Interviewer: How does an antibody grip a site where greasy side chains, charged groups and exposed backbone lie side by side? That is the problem on this hydrophobin, a fungal protein.

The target sequence is: MMLKAQLAVLLPMISSAIAICPGFNFGVGNVIPLGNGVNRWNVYNSNCDVVDGLTTNQNPCTSGTFGCTPPPILFNRYTNSFTGLIYNCRPDPNSGRCGNDVISVCCRNDGN

The starting antibody Fv is: VH: QVQLVQSGAEVKKPGASVKVSCKASGYTFTSYAMNWVRQAPGQGLEWMGWIVPGDGKTNYAQKVQGRVTMTADTSTSTAYMDLRSLRSDDTAVYYCARLTLDGGYPLMDVWGQGTTVTVSS VL: DIVMTQTPLSLSVTPGQPASISCKSSQSLLYFGNVNRLYWYLQKPGQPPQLLIYKASTRFSGVPDRFSGSGSGTDFTLKISRVEAEDVGIYYCMQDVKFPPTFGQGTKVEIK

Folding the sequences together gives this model.
Amino acid sequence: MMLKAQLAVLLPMISSAIAICPGFNFGVGNVIPLGNGVNRWNVYNSNCDVVDGLTTNQNPCTSGTFGCTPPPILFNRYTNSFTGLIYNCRPDPNSGRCGNDVISVCCRNDGN
Amino acid sequence: QVQLVQSGAEVKKPGASVKVSCKASGYTFTSYAMNWVRQAPGQGLEWMGWIVPGDGKTNYAQKVQGRVTMTADTSTSTAYMDLRSLRSDDTAVYYCARLTLDGGYPLMDVWGQGTTVTVSS
Amino acid sequence: DIVMTQTPLSLSVTPGQPASISCKSSQSLLYFGNVNRLYWYLQKPGQPPQLLIYKASTRFSGVPDRFSGSGSGTDFTLKISRVEAEDVGIYYCMQDVKFPPTFGQGTKVEIK
């Protein structure tokens, strides 16, 4: 059975060059530990520009920037720091990334 | 034809209050934040704060915190900036500006014509 | 607060000649190592400010291509390749990397 070359051709390549969160306004990355109990979450636009985020040593769910589900905790609401506008978030169905940062949720103004 | 039309010029004495209006048309008023920026005579631009008309959330510059109230009336698509305890250094042209997001970048893309407020003894 | 310093403060230009305006920030405008959050506004005589450029180099819709922005970190430049009579006014750079958003002191551009 000849596996090696055919299998490599069939595997999708995940790339940061592709637009994230199609049909959404923003993607929120994973936690970035900065040391001393301080964590960062980046908010990206579809082109992986960092356009907002949260840096905190406290619970991100009480920050005003992100709202959260009951456990298991996921961000389900994002409030833009520059405009105060609110975006509803759900898990990224397409498993996007921006560089080394994996997108956890995609957010949009989907009822407004 | 997005448009912001502001109330007329005001002359006030120190210690008084002024309320500037900004009537929006040509877009969904509750879908954008409204910025307030002022410009003292012969000086640059100074950010004062913003309001989200839909829920009334505000964010004020520290320099005017405690003296300013920003409100919005969604039934008339009108934003208001009320500045109290006026001082001579509040003499300025006051602008409202719509905040939009283009690719996540906040842009003041449409501005009102400005309202001149003069505070003099 | 981030201090924005413009040079020159006044510029007198022969029609059809280029103009160049410098803006220096007291702190880097490279937002989380990603994108420079630097904006340029023009205030024509008797008018409110109007947006020209955001992201240091992206022209806003309807802005002529004779306007170009460049720079990164703390040093930014606005260029007008051929100044026209309608370009007179006061040019401001602005940052929103940190609250509050702050403006440069302005550069007045006049026609000789």

Designer: The structures and binding effects here may be plausible, but all are computed, not measured. HC and LC mark the binder's heavy and light chains, each numbered sequentially rather than by an antibody scheme.

Interviewer: Is it true that HC Val52Lys + LC Phe32Met would leave binding unaffected?

Designer: No, predicted binding drops sharply. In the starting design, HC Val52 in CDR-H2 rests on target Gly84, and LC Phe32 in CDR-L1 lies against target Arg40. The mutant has no reliable pose, so its contacts are unknown, and neither mutation can be blamed alone. The start remains the running best.

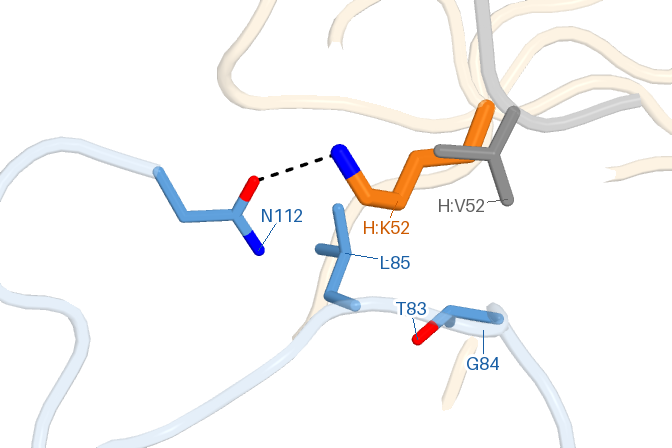
HC Val52Lys near target Thr83, Gly84 and Leu85, with the old side chain gray, the new one orange and target residues blue. The close-ups each come from a single predicted structure, whose polar contacts are dashed; some don't hold up in repeat predictions, and the text doesn't count them.

Interviewer: How would you tag HC Gly104Trp: better, worse or tie?

Designer: Far worse, by prediction. This CDR-H3 glycine only grazes target Phe26 and Val51, and with tryptophan the complex cannot be placed with confidence. The loop may need glycine's small size or its backbone freedom.

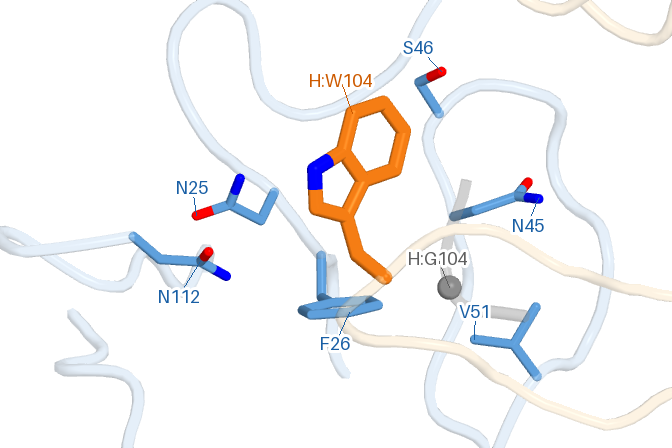
HC Gly104Trp near target Phe26, Asn45 and Val51.

Interviewer: Does LC Tyr31Arg leave binding unchanged?

Designer: No, modelled binding falls a long way. The CDR-L1 tyrosine lies across target Val50, Val51 and Asp52, while the arginine mutant has no trustworthy pose. Arginine might seem suited to the aspartate, but probably replaces a ring over two valines poorly.

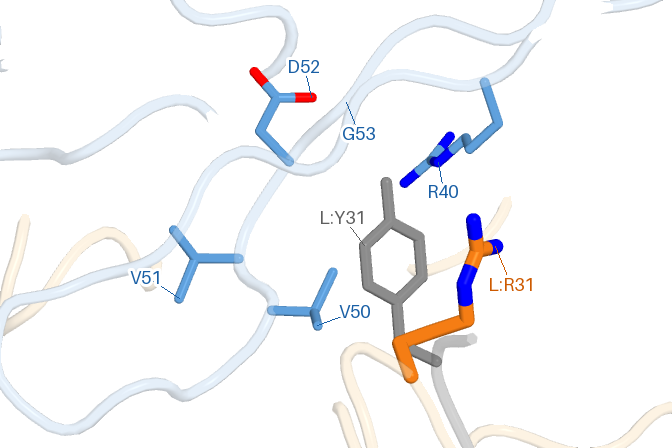
LC Tyr31Arg, laid onto the earlier design's pose, with target Val50, Val51 and Asp52.

Interviewer: Good or bad for binding: HC Ser31Asp?

Designer: Neither, in the prediction. Both serine and aspartate at this CDR-H1 position merely brush target Leu85, so the added charge seems to have little to act on. The serine stays.

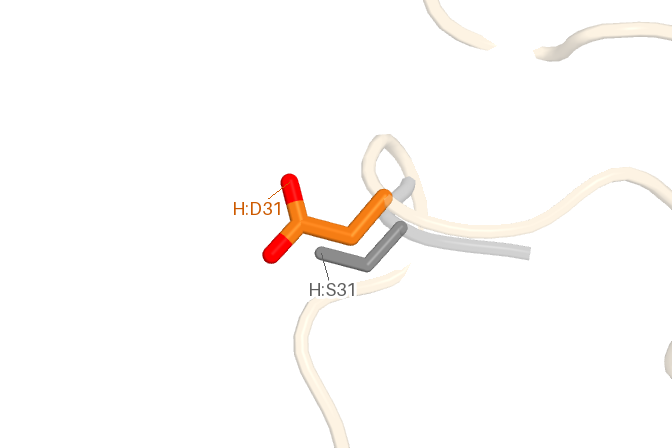
HC Ser31Asp, with no target residue close enough to draw.

Interviewer: Would LC Tyr31Trp leave binding unaffected?

Designer: No, it is expected to drop steeply. Tyrosine's packing along target Val50 to Asp52 gives way to an uncertain pose. With both arginine and tryptophan failing, I infer that tyrosine's particular shape matters, beyond being aromatic.

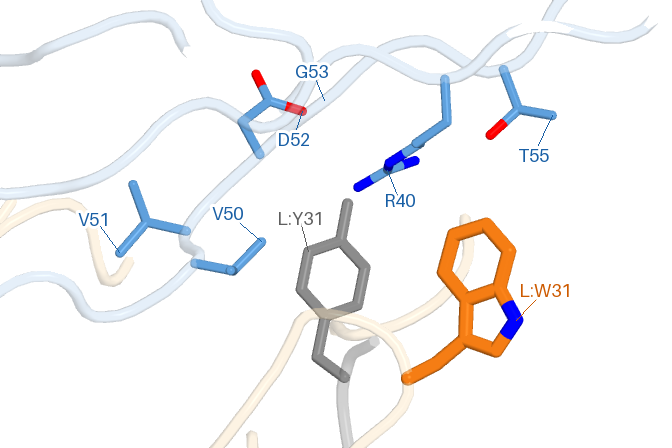
LC Tyr31Trp near target Val50, Val51, Asp52 and Gly53.

Interviewer: Better, worse or tie for HC Leu101Glu?

Designer: Better, as computed, and it becomes the running best. The CDR-H3 leucine packs against target Phe26 and Thr83, whereas glutamate just reaches target Asn25. Elsewhere, HC Pro106 gains packing with target Thr83 and LC Tyr31 with target Phe82, while HC Ala33 eases off target Thr83 and LC Val35 off target Asp49. Giving up a hydrophobic contact may let the neighbours settle better.

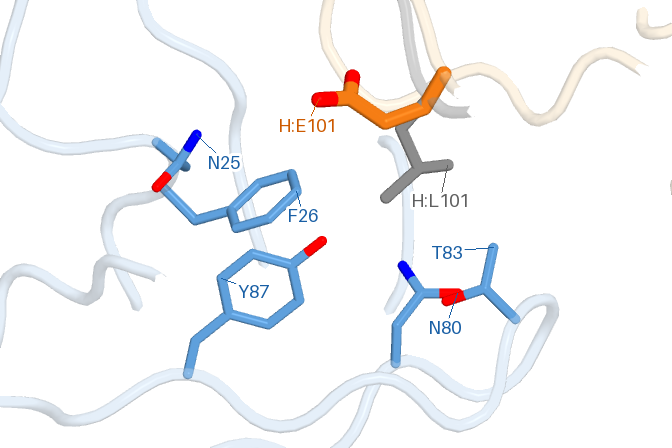
HC Leu101Glu near target Asn25, Phe26 and Thr83.

Interviewer: Does LC Phe32Tyr + Asn34Ser + Val35Ser leave binding unchanged?

Designer: No, predicted binding goes up, and all three CDR-L1 mutations carry forward. LC Tyr32 keeps the ring against target Arg40 and Val50 and adds a hydrogen bond to that arginine. LC Ser34, like the asparagine, meets target Asp49 and Val50 and hydrogen-bonds to the latter's backbone. LC residue 35 hardly reaches target Asp49 either way. The new bond could help, but its share is not isolated.

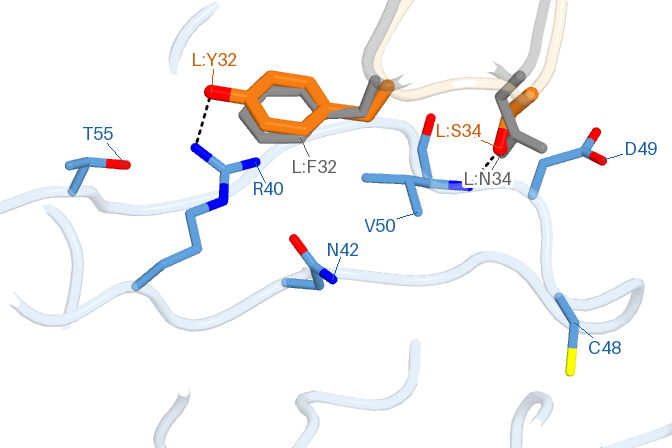
LC Phe32Tyr + Asn34Ser near target Arg40, Asp49 and Val50.

Interviewer: Is HC Gly103Ala + Gly104Glu good or bad for binding?

Designer: Very bad, the prediction says. HC residue 103 loses its backbone hydrogen bond to target Asn45. HC Glu104 takes that bond over and also bonds to target Ser46, but HC Tyr105 loses its hold on target Asp49, and HC Trp50 its packing against target Phe82. The new bonds seem to come at the price of disturbing the wider fit.

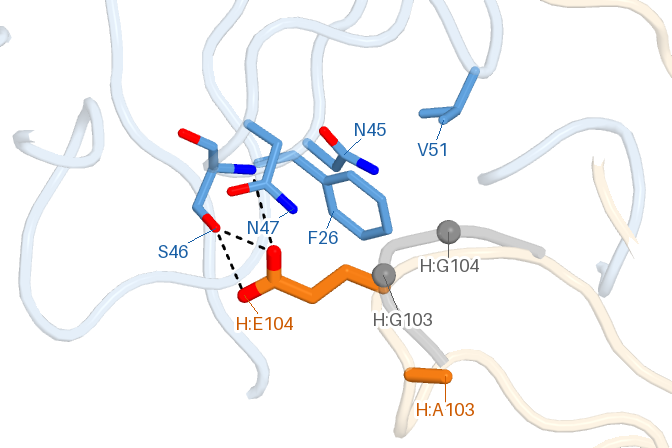
HC Gly103Ala + Gly104Glu near target Phe26, Asn45 and Ser46.

Interviewer: Is it true that HC Gly103His + Tyr105Leu + Pro106Val would make no difference?

Designer: No, computed binding weakens. HC His103 keeps the backbone bond to target Asn45, and HC Val106 covers target Phe82 and Thr83 as proline does. HC Leu105, however, lacks tyrosine's hydrogen bond to target Asp49 and scarcely meets target Val51. That is a plausible cost, though not isolated, and a salt bridge gained between LC Lys55 and target Asp49 does not rescue the mutant.

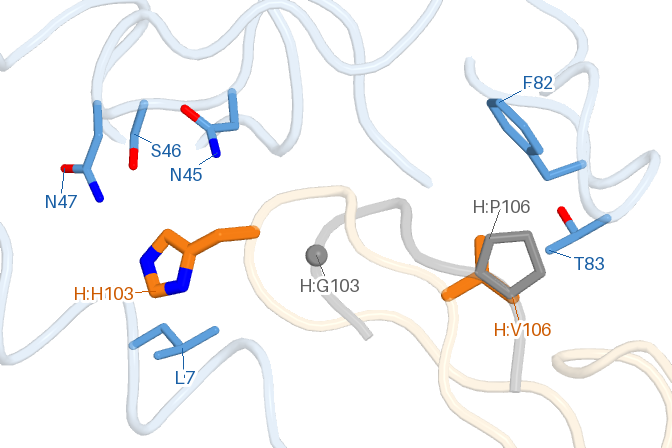
HC Gly103His + Pro106Val near target Asn45, Phe82 and Thr83.

Interviewer: Which tag fits HC Tyr32Asp + Asp55Thr: better, worse or tie?

Designer: Better in predicted binding, so both join the running best. HC residue 32 in CDR-H1 skims target Leu85 before and after, as HC residue 55 in CDR-H2 does target Ile86. These contacts do not explain the gain.

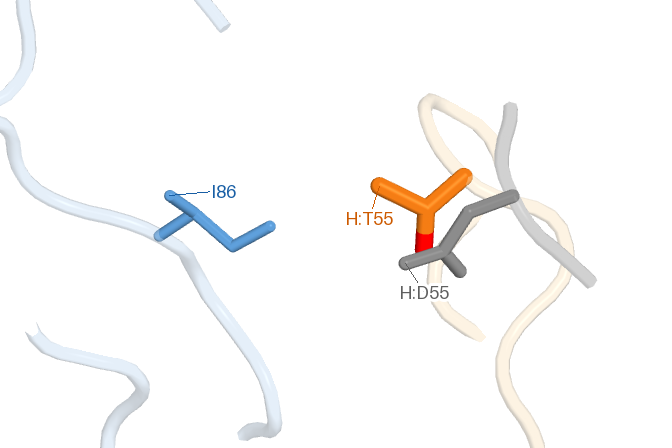
HC Asp55Thr near target Ile86.

Interviewer: Is binding unchanged by HC Ser31Arg + Tyr105Lys?

Designer: No, it is predicted to go down. HC Arg31 stays on the fringe by target Leu85. HC Lys105 gives up tyrosine's contacts with target Asp49 and Val51, forms no salt bridge and only grazes target Asn45, although HC Glu101 gains packing against target Phe26. Suspicion again falls on losing the tyrosine, without proof.

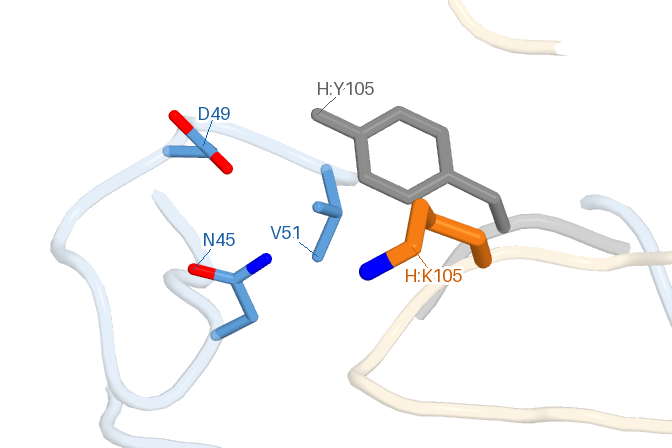
HC Tyr105Lys near target Asn45, Asp49 and Val51.

Interviewer: Good or bad: HC Thr30Leu?

Designer: Neither, as modelled, so it is not kept. This CDR-H1 position makes no lasting target contact with either side chain, so the extra hydrophobic surface apparently goes unused.

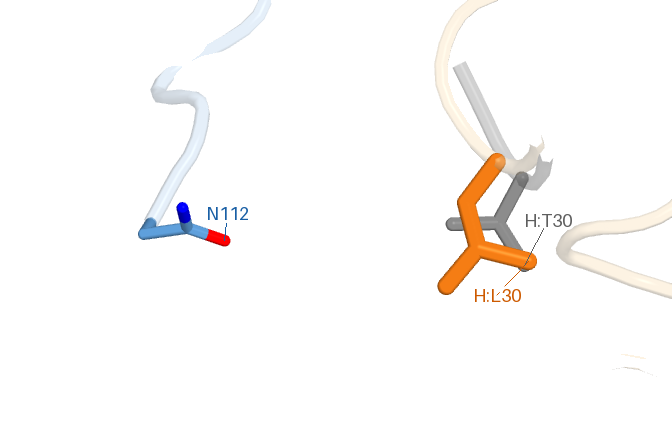
HC Thr30Leu near target Asn112.

Interviewer: Would binding be unaffected by HC Gly103Ser + LC Phe99His?

Designer: Yes, essentially, in the prediction, and the running best stands. HC Ser103 preserves the bond to target Asn45, which uses the binder's backbone and needs no particular side chain. In CDR-L3, LC His99 sits against target Phe82 as phenylalanine does, one flat ring replacing another.

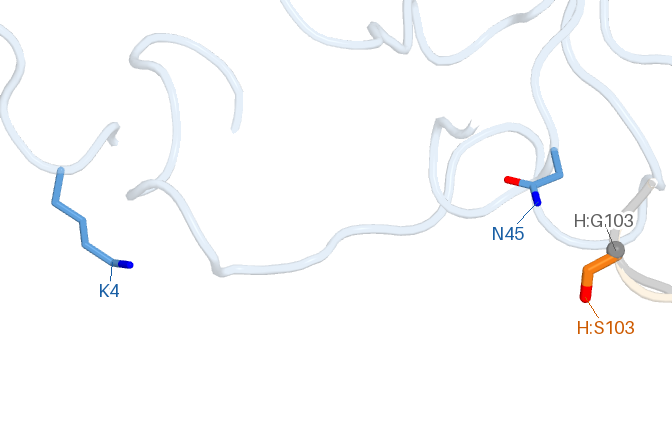
HC Gly103Ser near target Lys4 and Asn45.

Interviewer: Tag LC Tyr32Trp as better, worse or tie.

Designer: A predicted tie, so tyrosine stays. Tryptophan retains the packing against target Arg40 and Val50 but loses the hydrogen bond. Either that bond matters little or the larger ring makes up for it.

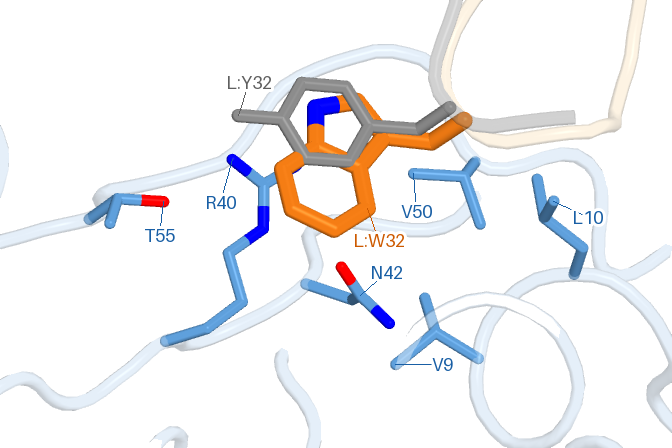
LC Tyr32Trp near target Arg40, Asn42 and Val50.

Interviewer: Does HC Ser31Asp + HC Ala33Ser + LC Tyr32His leave binding unchanged?

Designer: Yes, expected binding is about the same, and none is kept. HC Asp31 remains peripheral, HC Ser33 adds a hydrogen bond to the backbone of target Thr83, and LC His32 reproduces tyrosine's contacts with target Arg40 and Val50. An added hydrogen bond need not pay, since polar groups must shed water to form one.

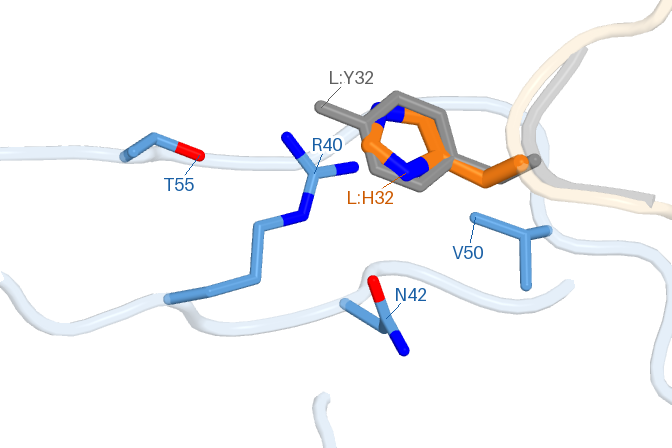
LC Tyr32His near target Arg40, Asn42 and Val50.

Interviewer: Is LC Arg37Glu good or bad for binding?

Designer: Bad, by a large predicted margin. The CDR-L1 arginine hydrogen-bonds to the backbone of target Val51 and leans on target Phe82. Glutamate, shorter and oppositely charged, holds no steady contact, probably lacking both the reach and the hydrogen-bond donors. HC Pro106 also slips off target Thr83, and a new bond from LC Tyr31 to the backbone of target Gly53 does not compensate.

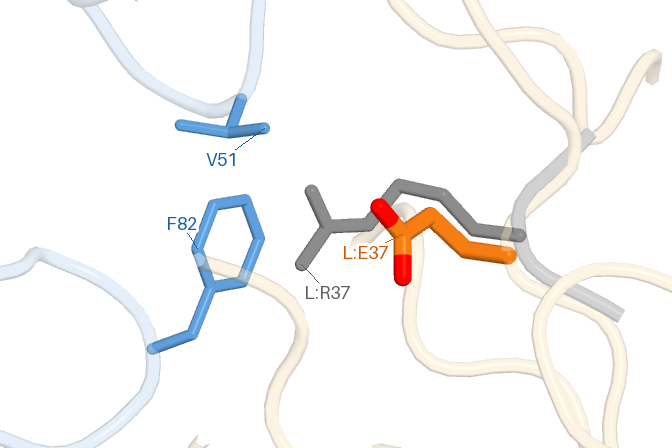
LC Arg37Glu near target Val51 and Phe82.

Interviewer: Which design comes out best overall?

Designer: The one carrying HC Tyr32Asp + Asp55Thr + Leu101Glu and LC Phe32Tyr + Asn34Ser + Val35Ser. It is predicted to bind far better than the start, with a confidently modelled interface.

Its sequence is: VH: QVQLVQSGAEVKKPGASVKVSCKASGYTFTSDAMNWVRQAPGQGLEWMGWIVPGTGKTNYAQKVQGRVTMTADTSTSTAYMDLRSLRSDDTAVYYCARLTEDGGYPLMDVWGQGTTVTVSS VL: DIVMTQTPLSLSVTPGQPASISCKSSQSLLYYGSSNRLYWYLQKPGQPPQLLIYKASTRFSGVPDRFSGSGSGTDFTLKISRVEAEDVGIYYCMQDVKFPPTFGQGTKVEIK

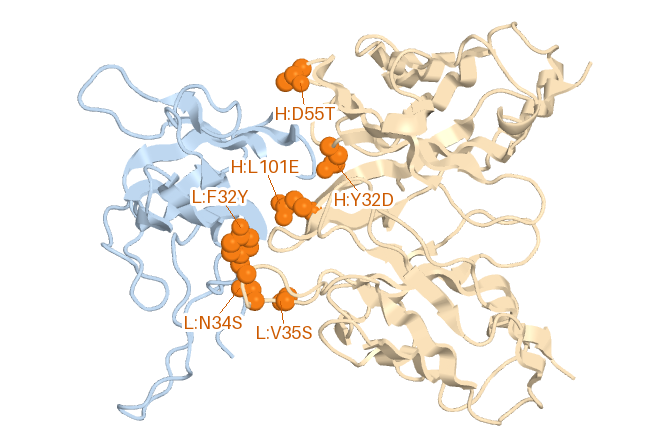
The whole final complex, with the target pale blue, the binder pale orange and side chains that differ from the start as orange spheres.

Interviewer: So what does this target want from a binder?

Designer: The predictions favor covering two stretches with snug packing and hydrogen bonds to their backbone. Target Phe82 to Gly84 takes aromatic and aliphatic side chains: HC Trp50, Val52, Leu99 and Pro106, plus a ring at LC 99. Target Asp49 to Asp52 takes tyrosines at LC 31 and HC 105 and a small polar residue at LC 34, while LC Arg37 spans both stretches. Beside them, target Arg40 accepts several kinds of ring at LC 32.

In CDR-H3, the predictions favor glutamate over leucine at HC 101, glycine or serine at HC 103, and glycine at HC 104. They also favor HC Asp32 with Thr55, for unclear reasons. They argue against replacing LC Tyr31, reversing the charge at LC 37 or adding bulk at HC 104 and, less certainly, against giving up HC Tyr105.